# Mutating a minibinder against a DUF2487 family protein

The target is a DUF2487 family protein from Bacillaceae.

Target sequence: MRWSTEDIPSFVKERQYVDTVLLPLLPVEFGDGIRQSAAMTEFITVMTAELEKQFRGRILLAPSYTYLAADEESRPSSEELNKWIESMKKEKLKHIILLTADSSWKKAEHDLDAFLIWMPLVPLENLEASYKKQVISEQIKQLLPVIMDIWKKEGNS

Starting binder sequence: NIVEEIIRTFFILFKLLADESEEELREKAAELIRELAEANGIDIDEYEEEFEEAVDDAVAYILRQR

The predicted pose of the binder on its target:
């Protein structure tokens, strides 16, 4: 289910079946890293949209967690992100899945109260349209068993 | 690690390419793995041996399928 006025009424009605939040993590830079920042946004946005389609009865696709990432002082801490995660868990959203290409979160994975899926950035801008569709499909196929394994783990406190 | 994940992603994406000559496959593999490494902030010269082995393995895999 998408975070939209079209889908949210269905989420409210079917709340008991929607137990998972997909939260995209998007770093923003306005300087030398602006191209990579935009490429990450494009790639993760496409990937999370396709994952929502695959699991439409069970996943709520949240608005992205978007943050300044030009230097370490600007970056949110794991404690700051965990406040969002805790808020979701209080609403009985049992599984919190973070999806990003920002490798800085991979280093902090042990401090996060959610499941982190890090994947390498695949620059989509250089791909022919038919190849781009196949690339996205293959990347989704790689993520499916990871997500299924998260759902099999009980007692994620 | 990040480098291992880049190599895995490279192999997955490269397998989608078909019907190229060995020379063309090698050129495209080298370009693809360089683009992936650069996009993820990895210096390809630091991991030259790993990336060259990955390119060789990928080309050999495709040629065996023919």
């Amino acid at each position: 289910m998408r975070w939209s006025t079209e889908d949210i009424p269905s989420f409210v009605k079917e709340r008991q079946y929607v137990d998972t939040v997909l939260l995209p993590l998007l770093p923003v830079e306005f300087g030398d890293g602006i191209r990579q920042s935009a490429a990450m946004t494009e790639f993760i946005t496409v990937m999370t949209a396709e994952l929502e389609k695959q699991f439409r009865g069970r996943i709520l696709l949240a608005p992205s967690y978007t943050y300044l990432a030009a230097d370490e002082e600007s970056r949110p801490s794991s404690e700051e992100l965990n406040k969002w995660i805790e808020s979701m868990k209080k609403e009985k959203l049992k599984h919190i899945i973070l999806l990003t290409a920002d490798s800085s979160w991979k280093k902090a994975e042990h401090d996060l109260d959610a499941f982190l899926i890090w994947m390498p950035l695949v620059p989509l801008e250089n791909l022919e349209a038919s190849y781009k569709k196949q690339v996205i499909s293959e990347q989704i196929k790689q993520l499916l068993p990871v997500i299924m394994d998260i759902w099999k783990k009980e007692g994620n406190s | 690690n990040i480098v291992e994940e880049i190599i895995r992603t490279f192999f997955i994406l490269f397998k989608l390419l078909a019907d190229e000559s060995e020379e063309e496959l090698r050129e495209k593999a080298a370009e693809l793995i360089r683009e992936l490494a650069e996009a993820n902030g990895i210096d390809i010269d630091e991991y030259e041996e790993e990336f060259e082995e990955a390119v060789d393995d990928a080309v050999a895999y495709i040629l065996r399928q023919r």

All structures and binding effects here are computed predictions, presumably reasonable guesses but not measurements.

## 1. Glu5→Val + Ala39→Tyr

The binder mutant Glu5→Val + Ala39→Tyr is predicted to bind more weakly than its parent, the starting sequence, and is dropped. It removes a negative charge from helix 1 and adds a bulky ring to helix 2. Neither sequence can be placed reliably on the target, so no contact explains the decline.

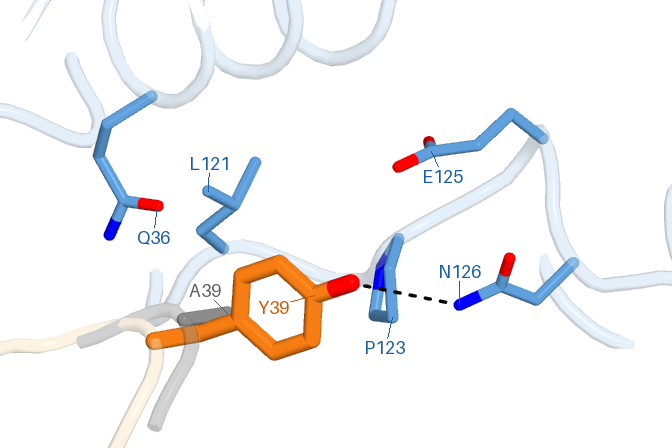
Ala39→Tyr with target Gln36, Leu121 and Pro123, showing the old side chain in gray, the new one in orange and target residues in blue. Throughout, dashed lines are the polar contacts of just the one model drawn; the text follows the consensus of the predictions, so the two can differ.

## 2. Phe14→Leu + Leu16→Ala

With Phe14→Leu + Leu16→Ala, predicted binding is about the same, and the parent sequence stays. Both mutations shrink hydrophobic side chains on helix 1. How the binder sits on the target is uncertain before and after, so this says little about either position.

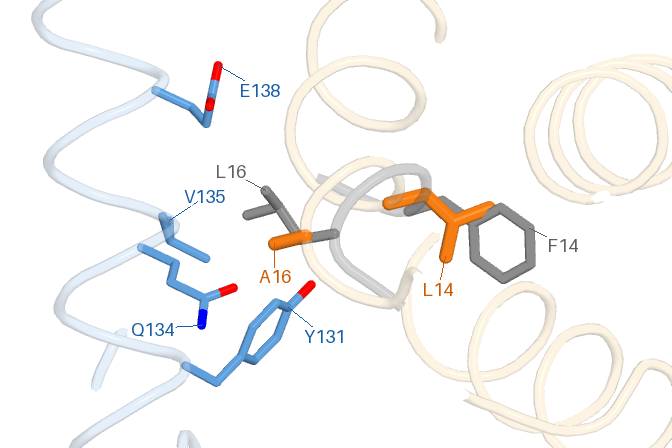
Phe14→Leu + Leu16→Ala, with target Tyr131, Gln134, Val135 and Glu138.

## 3. Ile12→Arg

Ile12→Arg leaves predicted binding essentially unchanged and is not kept. Replacing a branched hydrocarbon on helix 1 with a long, positively charged side chain is a big chemical change, yet the binder still has no well-defined placement.

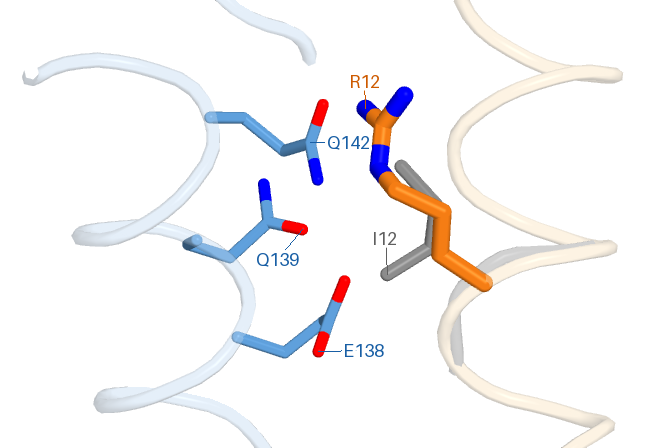
Ile12→Arg, with target Glu138, Gln139 and Gln142.

## 4. Glu5→Asp

The Glu5→Asp mutant is predicted to bind worse, so the parent sequence stands. Aspartate keeps the negative charge on a shorter side chain and generally favors helices less than glutamate. Without a dependable model of the complex, however, the cause remains open.

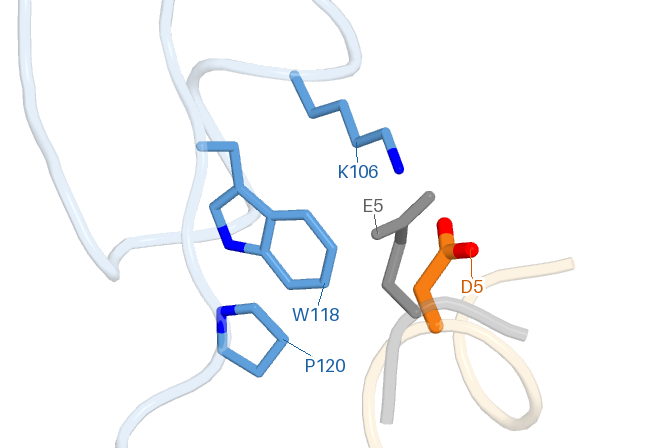
Glu5→Asp, with target Lys106, Trp118 and Pro120.

## 5. Ile6→Val + Leu13→Val + Ala39→Met

Predicted binding holds level with Ile6→Val + Leu13→Val + Ala39→Met, and the mutant is set aside. Two hydrophobic side chains on helix 1 get smaller while one on helix 2 grows. This redistribution of bulk leaves the binding mode unresolved.

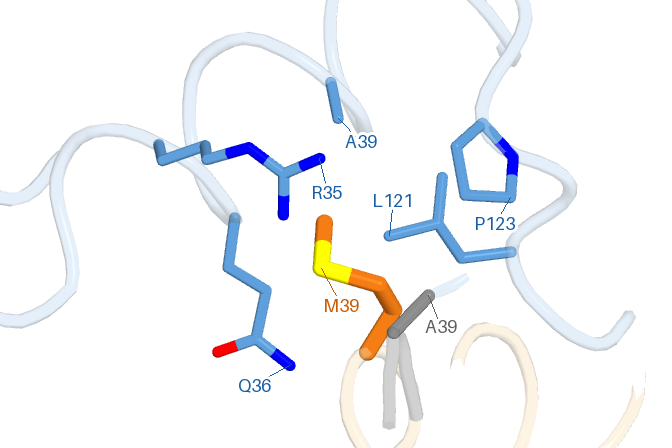
Binder Ala39→Met, with target Arg35, Gln36, Leu121 and Pro123.

## 6. Thr9→Gly + Leu16→Tyr

Predicted binding is weaker with Thr9→Gly + Leu16→Tyr, and neither mutation is kept. Glycine may loosen helix 1, or the tyrosine ring may be hard to accommodate. There are no trustworthy contacts to distinguish these possibilities.

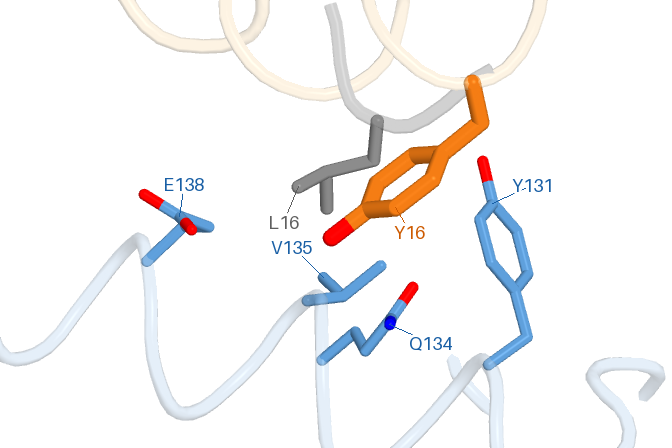
Leu16→Tyr, with target Tyr131, Gln134, Val135 and Glu138.

## 7. Glu5→Asp + Leu13→Ile

The Glu5→Asp + Leu13→Ile mutant is predicted to bind about as well as the parent sequence, which stays. Since Glu5→Asp alone is unfavorable in mutant 4, isoleucine further along helix 1 may compensate. The binder's position is still too uncertain to show how.

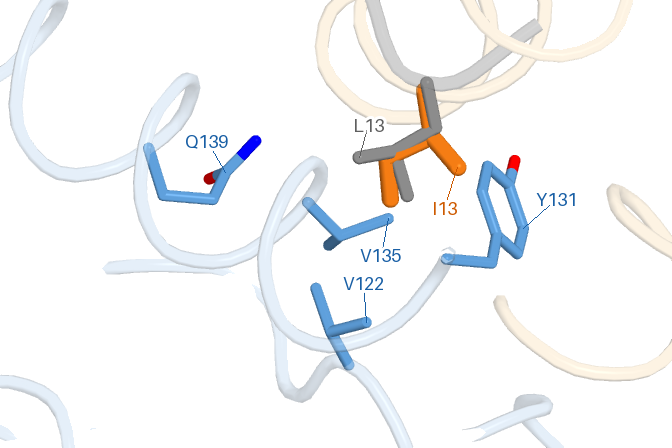
Leu13→Ile, with target Val122, Tyr131, Val135 and Gln139.

## 8. Leu17→Tyr

The Leu17→Tyr mutant is predicted to bind more tightly and becomes the parent sequence. The binder now takes a definite position on the target, with its Tyr17, near the end of helix 1, resting against target Tyr131. A broad aromatic ring plausibly suits that neighbor better than leucine does and helps anchor the helix. As the only mutation, it earns the credit.

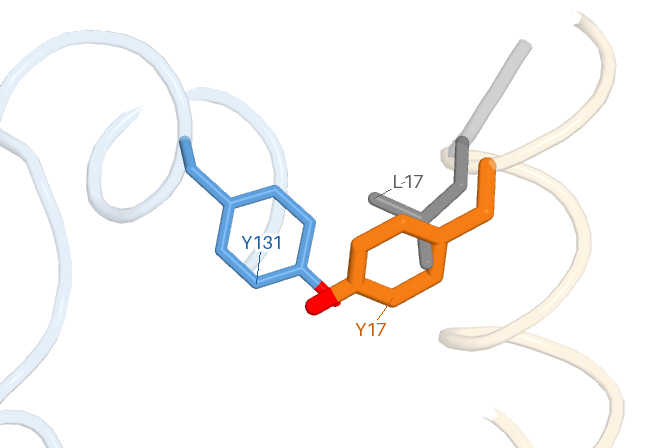
Leu17→Tyr, with target Tyr131.

## 9. Ile2→Val + Ile6→Asn

With Ile2→Val + Ile6→Asn, predicted binding is much weaker, and the mutant is discarded. In the parent sequence, binder Ile2 lies against target Ser103 and Trp118, and binder Ile6 against target Pro120. The mutant has no reliable placement. Trimming one side chain and making the other polar probably undermines hydrophobic packing at the start of helix 1, though the two effects cannot be separated.

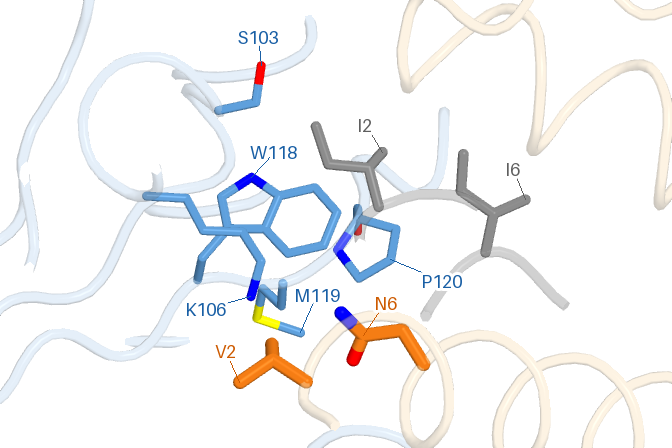
Ile2→Val + Ile6→Asn overlaid on the parent structure, with target Ser103, Trp118 and Pro120.

## 10. Ile6→Val + Asn40→Trp

The Ile6→Val + Asn40→Trp mutant is predicted to bind far worse and is rejected. Binder Asn40, on helix 2, normally nestles against target Pro120 and Leu121 and hydrogen-bonds to the Leu121 backbone. Tryptophan is probably too bulky to reproduce that arrangement, and the binder loses its defined position. Shortening binder Ile6, which also meets Pro120, may contribute.

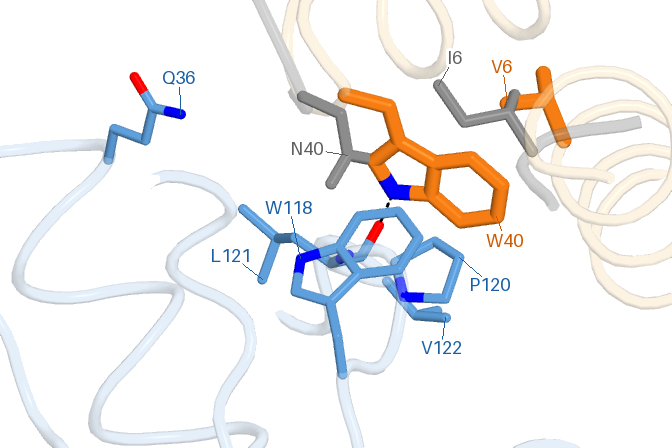
Ile6→Val + Asn40→Trp, with target Trp118, Pro120, Leu121 and Val122.

## 11. Thr9→Tyr + Ala39→Ile

Thr9→Tyr + Ala39→Ile makes predicted binding much weaker, so the parent sequence stays. Beforehand, binder Thr9 only grazes target Pro120, Val122 and Gln139. Binder Ala39 fits against target Leu121 and Pro123, and its backbone hydrogen-bonds to target Gln36. Afterward, no clear binding mode remains. Either larger side chain could hold the helices away from this target loop.

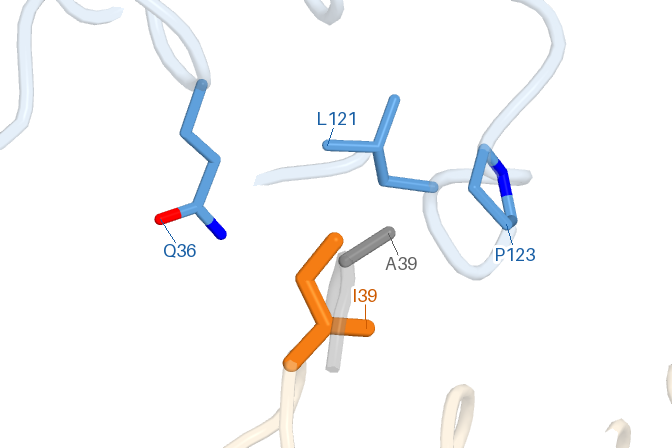
Ala39→Ile, with target Gln36, Leu121 and Pro123.

## 12. Leu16→Val + Glu35→Met

Predicted binding is stronger with Leu16→Val + Glu35→Met, and both mutations enter the parent sequence. Binder Val16 retains leucine's contacts with target Tyr131, Gln134 and Val135. On helix 2, where Glu35 only brushes target Pro123, methionine lies against Pro123, Asn126 and Leu127. A flexible, nonpolar chain seems to suit this partly hydrophobic loop better than a charged one, although neither mutation is tested alone.

Elsewhere, binder Glu20 gains a hydrogen bond to target Tyr131, while binder Glu5 and Ile6 lose their packing against target Pro120.

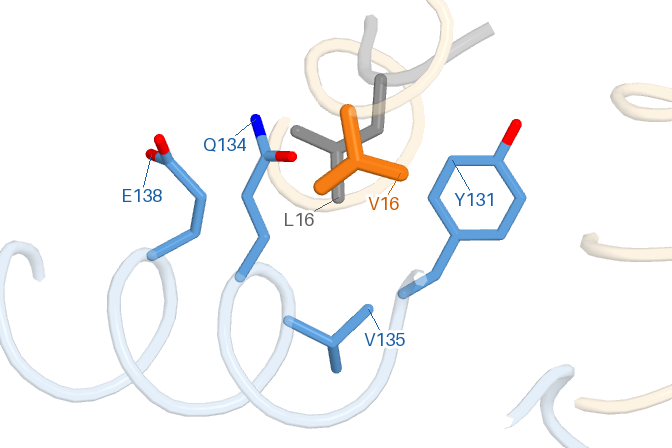
Leu16→Val, with target Tyr131, Gln134, Val135 and Glu138.

## 13. Ile12→Thr + Leu13→Val + Gly41→Asn

The Ile12→Thr + Leu13→Val + Gly41→Asn mutant is predicted to bind better and is carried forward. Binder Thr12 meets target Glu138 and Gln142 as isoleucine does, and its hydroxyl may better suit these polar neighbors. Binder Val13 keeps target Val135 but loses Val122 and Gln139. In the loop after helix 2, Asn41 hydrogen-bonds to target Gln36, which glycine scarcely reaches.

Binder Glu5, Ile6 and Thr9 also settle against target Pro120. The gain belongs to the combination, and it need not mean that each mutation helps.

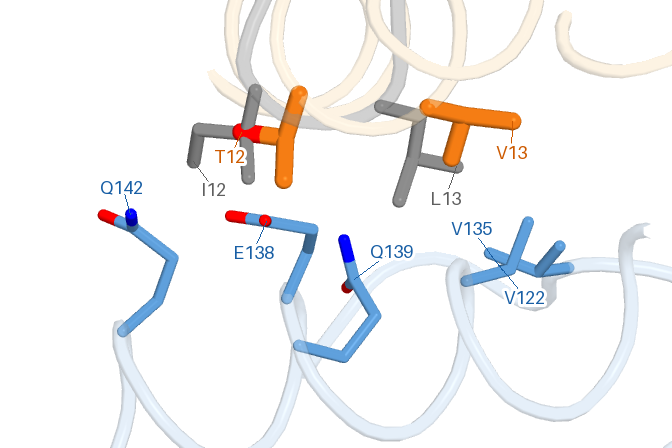
Ile12→Thr + Leu13→Val, with target Val122, Val135, Glu138, Gln139 and Gln142.

## 14. Thr12→His + Val13→Met + Leu36→Asp

With Thr12→His + Val13→Met + Leu36→Asp, the binder is predicted to bind far more weakly, and the parent sequence is retained. The mutant can no longer be placed with confidence. Binder Leu36, on helix 2, ordinarily covers target Val122, so aspartate would likely press a charge against a nonpolar surface. The larger residues at binder positions 12 and 13 could also crowd the target around Val135, Glu138 and Gln142.

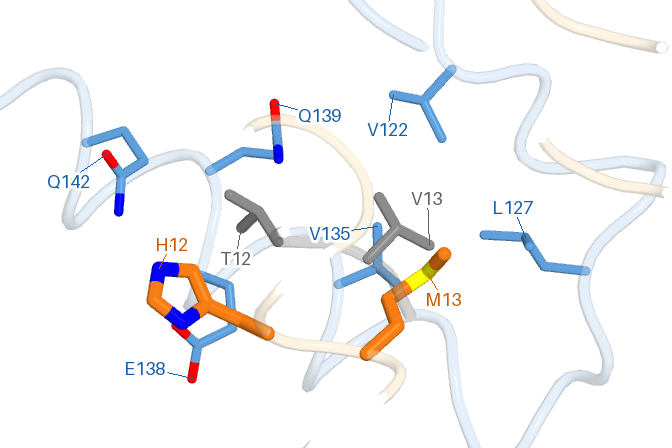
Thr12→His + Val13→Met overlaid on the parent structure, with target Val122, Val135, Glu138 and Gln142.

## 15. Val13→Ile + Glu20→Ile

The Val13→Ile + Glu20→Ile mutant is predicted to bind more tightly and takes over as the parent sequence. One carbon larger than valine, binder Ile13 reaches target Val122 as well as Val135. Binder Ile20, in a loop, gives up glutamate's hydrogen bond to target Tyr131 and only skims that residue.

Meanwhile, binder Tyr17 gains packing and a hydrogen bond with target Glu128, although binder Glu31 now brings a like charge close to Glu128. Fuller packing and the new bond may outweigh these costs, but each mutation's share is unknown.

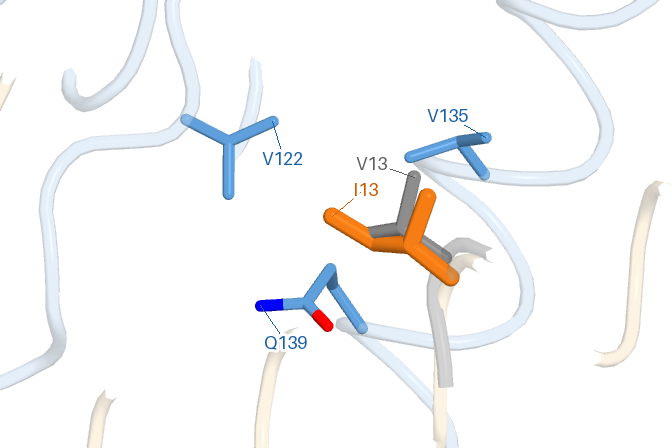
Val13→Ile, with target Val122, Val135 and Gln139.

## 16. Tyr61→Glu

Tyr61→Glu makes no appreciable difference to predicted binding and is not adopted. This position lies on helix 3, where neither side chain keeps contact with the target. That probably explains why exchanging a ring for a charge matters so little.

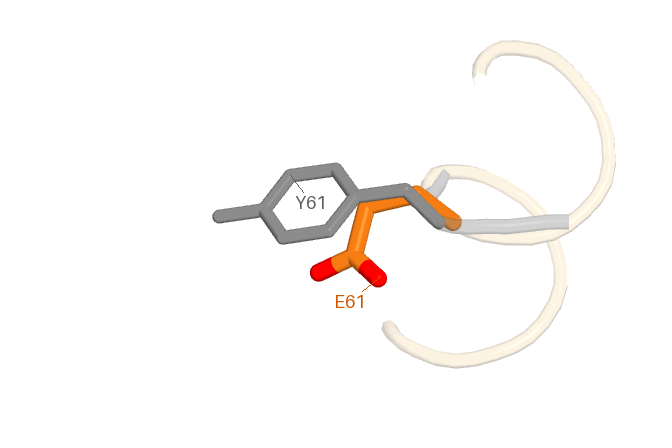
Tyr61→Glu, with no target residue near enough to draw.

## 17. Asp19→Gly

The Asp19→Gly mutant is predicted to bind much like the parent sequence, which stays. Binder Asp19 hydrogen-bonds to target Tyr131 from the loop after helix 1, whereas glycine makes no lasting contact. The bond appears dispensable, perhaps because water can satisfy the same groups.

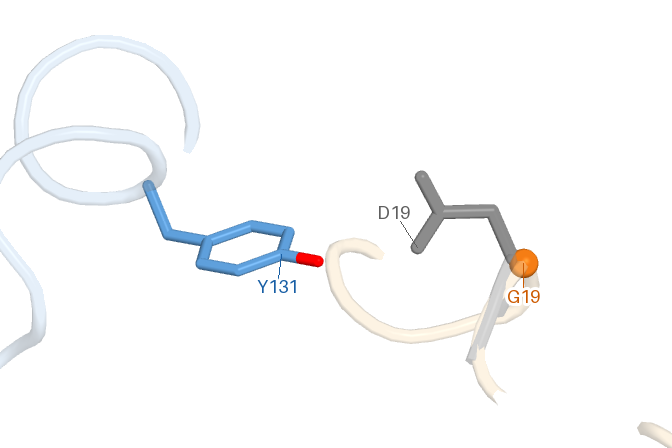
Asp19→Gly, with target Tyr131.

## 18. Glu5→Asp

On the current parent sequence, Glu5→Asp leaves predicted binding about the same and is not kept. Binder Asp5 preserves the packing against target Trp118 and Pro120 and adds a salt bridge to target Lys106. That attraction may only repay the cost of stripping water from the charges. The same mutation is unfavorable in mutant 4, so its predicted effect depends on the surrounding sequence.

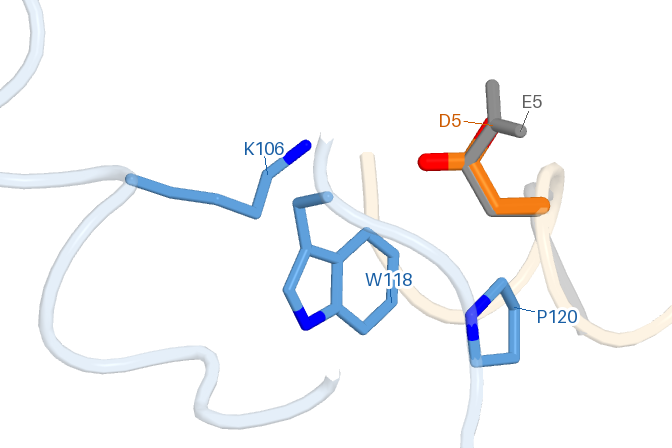
Glu5→Asp, with target Lys106, Trp118 and Pro120.

## 19. Glu5→Asp + Arg34→Gln + Glu38→Asp

Predicted binding is effectively unchanged with Glu5→Asp + Arg34→Gln + Glu38→Asp, and the parent sequence stands. Binder Asp5 again pairs with target Lys106, which binder Ile2 now touches too. Positions 34 and 38 on helix 2 make no consistent target contact before or after. Once more, added contacts bring no evident benefit.

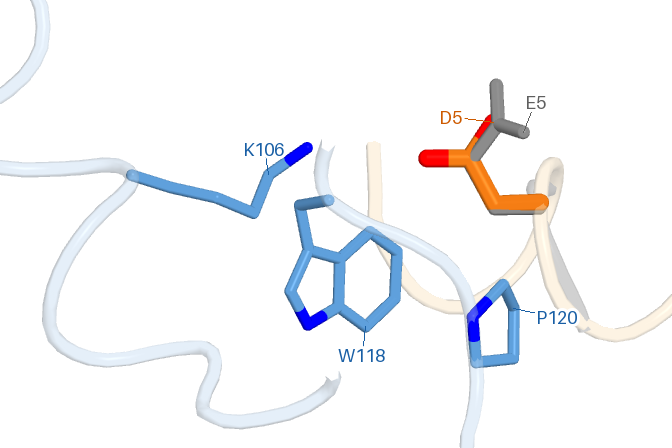
Glu5→Asp in the triple mutant, with target Lys106, Trp118 and Pro120.

## The resulting design

The best design is mutant 15, which has a confidently modelled interface and is predicted to bind far more tightly than the start. Relative to the starting sequence, it carries Ile12→Thr + Leu13→Ile + Leu16→Val + Leu17→Tyr + Glu20→Ile + Glu35→Met + Gly41→Asn.

Final binder sequence: NIVEEIIRTFFTIFKVYADISEEELREKAAELIRMLAEANNIDIDEYEEEFEEAVDDAVAYILRQR

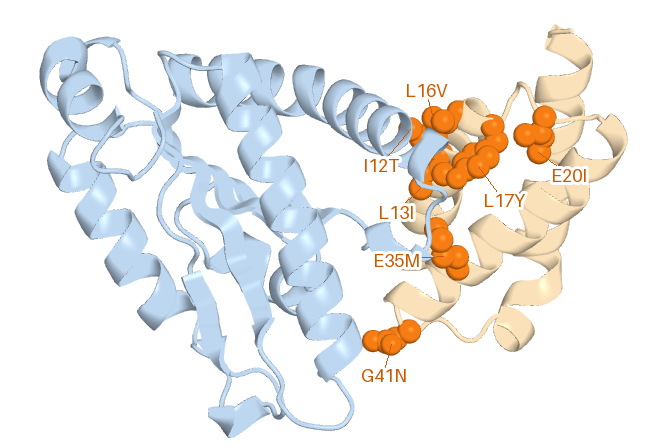
The whole final complex, with the target in pale blue, the binder in pale orange and side chains that differ from the start as orange spheres.

## What this target wants from a binder

On binder helix 1, the predictions favor tyrosine at position 17, against target Tyr131 and Glu128, the only gain traced to a single mutation. They also favor branched hydrophobic residues: binder Ile13 and Val16 around target Val135, and binder Ile2 and Ile6 on target Trp118 and Pro120. A small polar threonine fits position 12, facing target Glu138 and Gln142.

Helix 2 covers the target loop running from Pro120 to Leu127. Here the favored binder has nonpolar Met35 and Leu36, a small Ala39, and Asn40 bonding to the target backbone, followed by Asn41 bonding to target Gln36. Binder Lys28 forms a salt bridge with target Glu128, though its value is untested.

The predictions argue against polar or charged replacements at binder positions 6 and 36, and against bulk at 9, 39 and 40, although these warnings all come from combined mutations. They are largely indifferent to position 61, the hydrogen bond from position 19 and an added salt bridge from position 5. Overall, they favor snug hydrophobic and aromatic packing, supported by compact hydrogen-bonding side chains.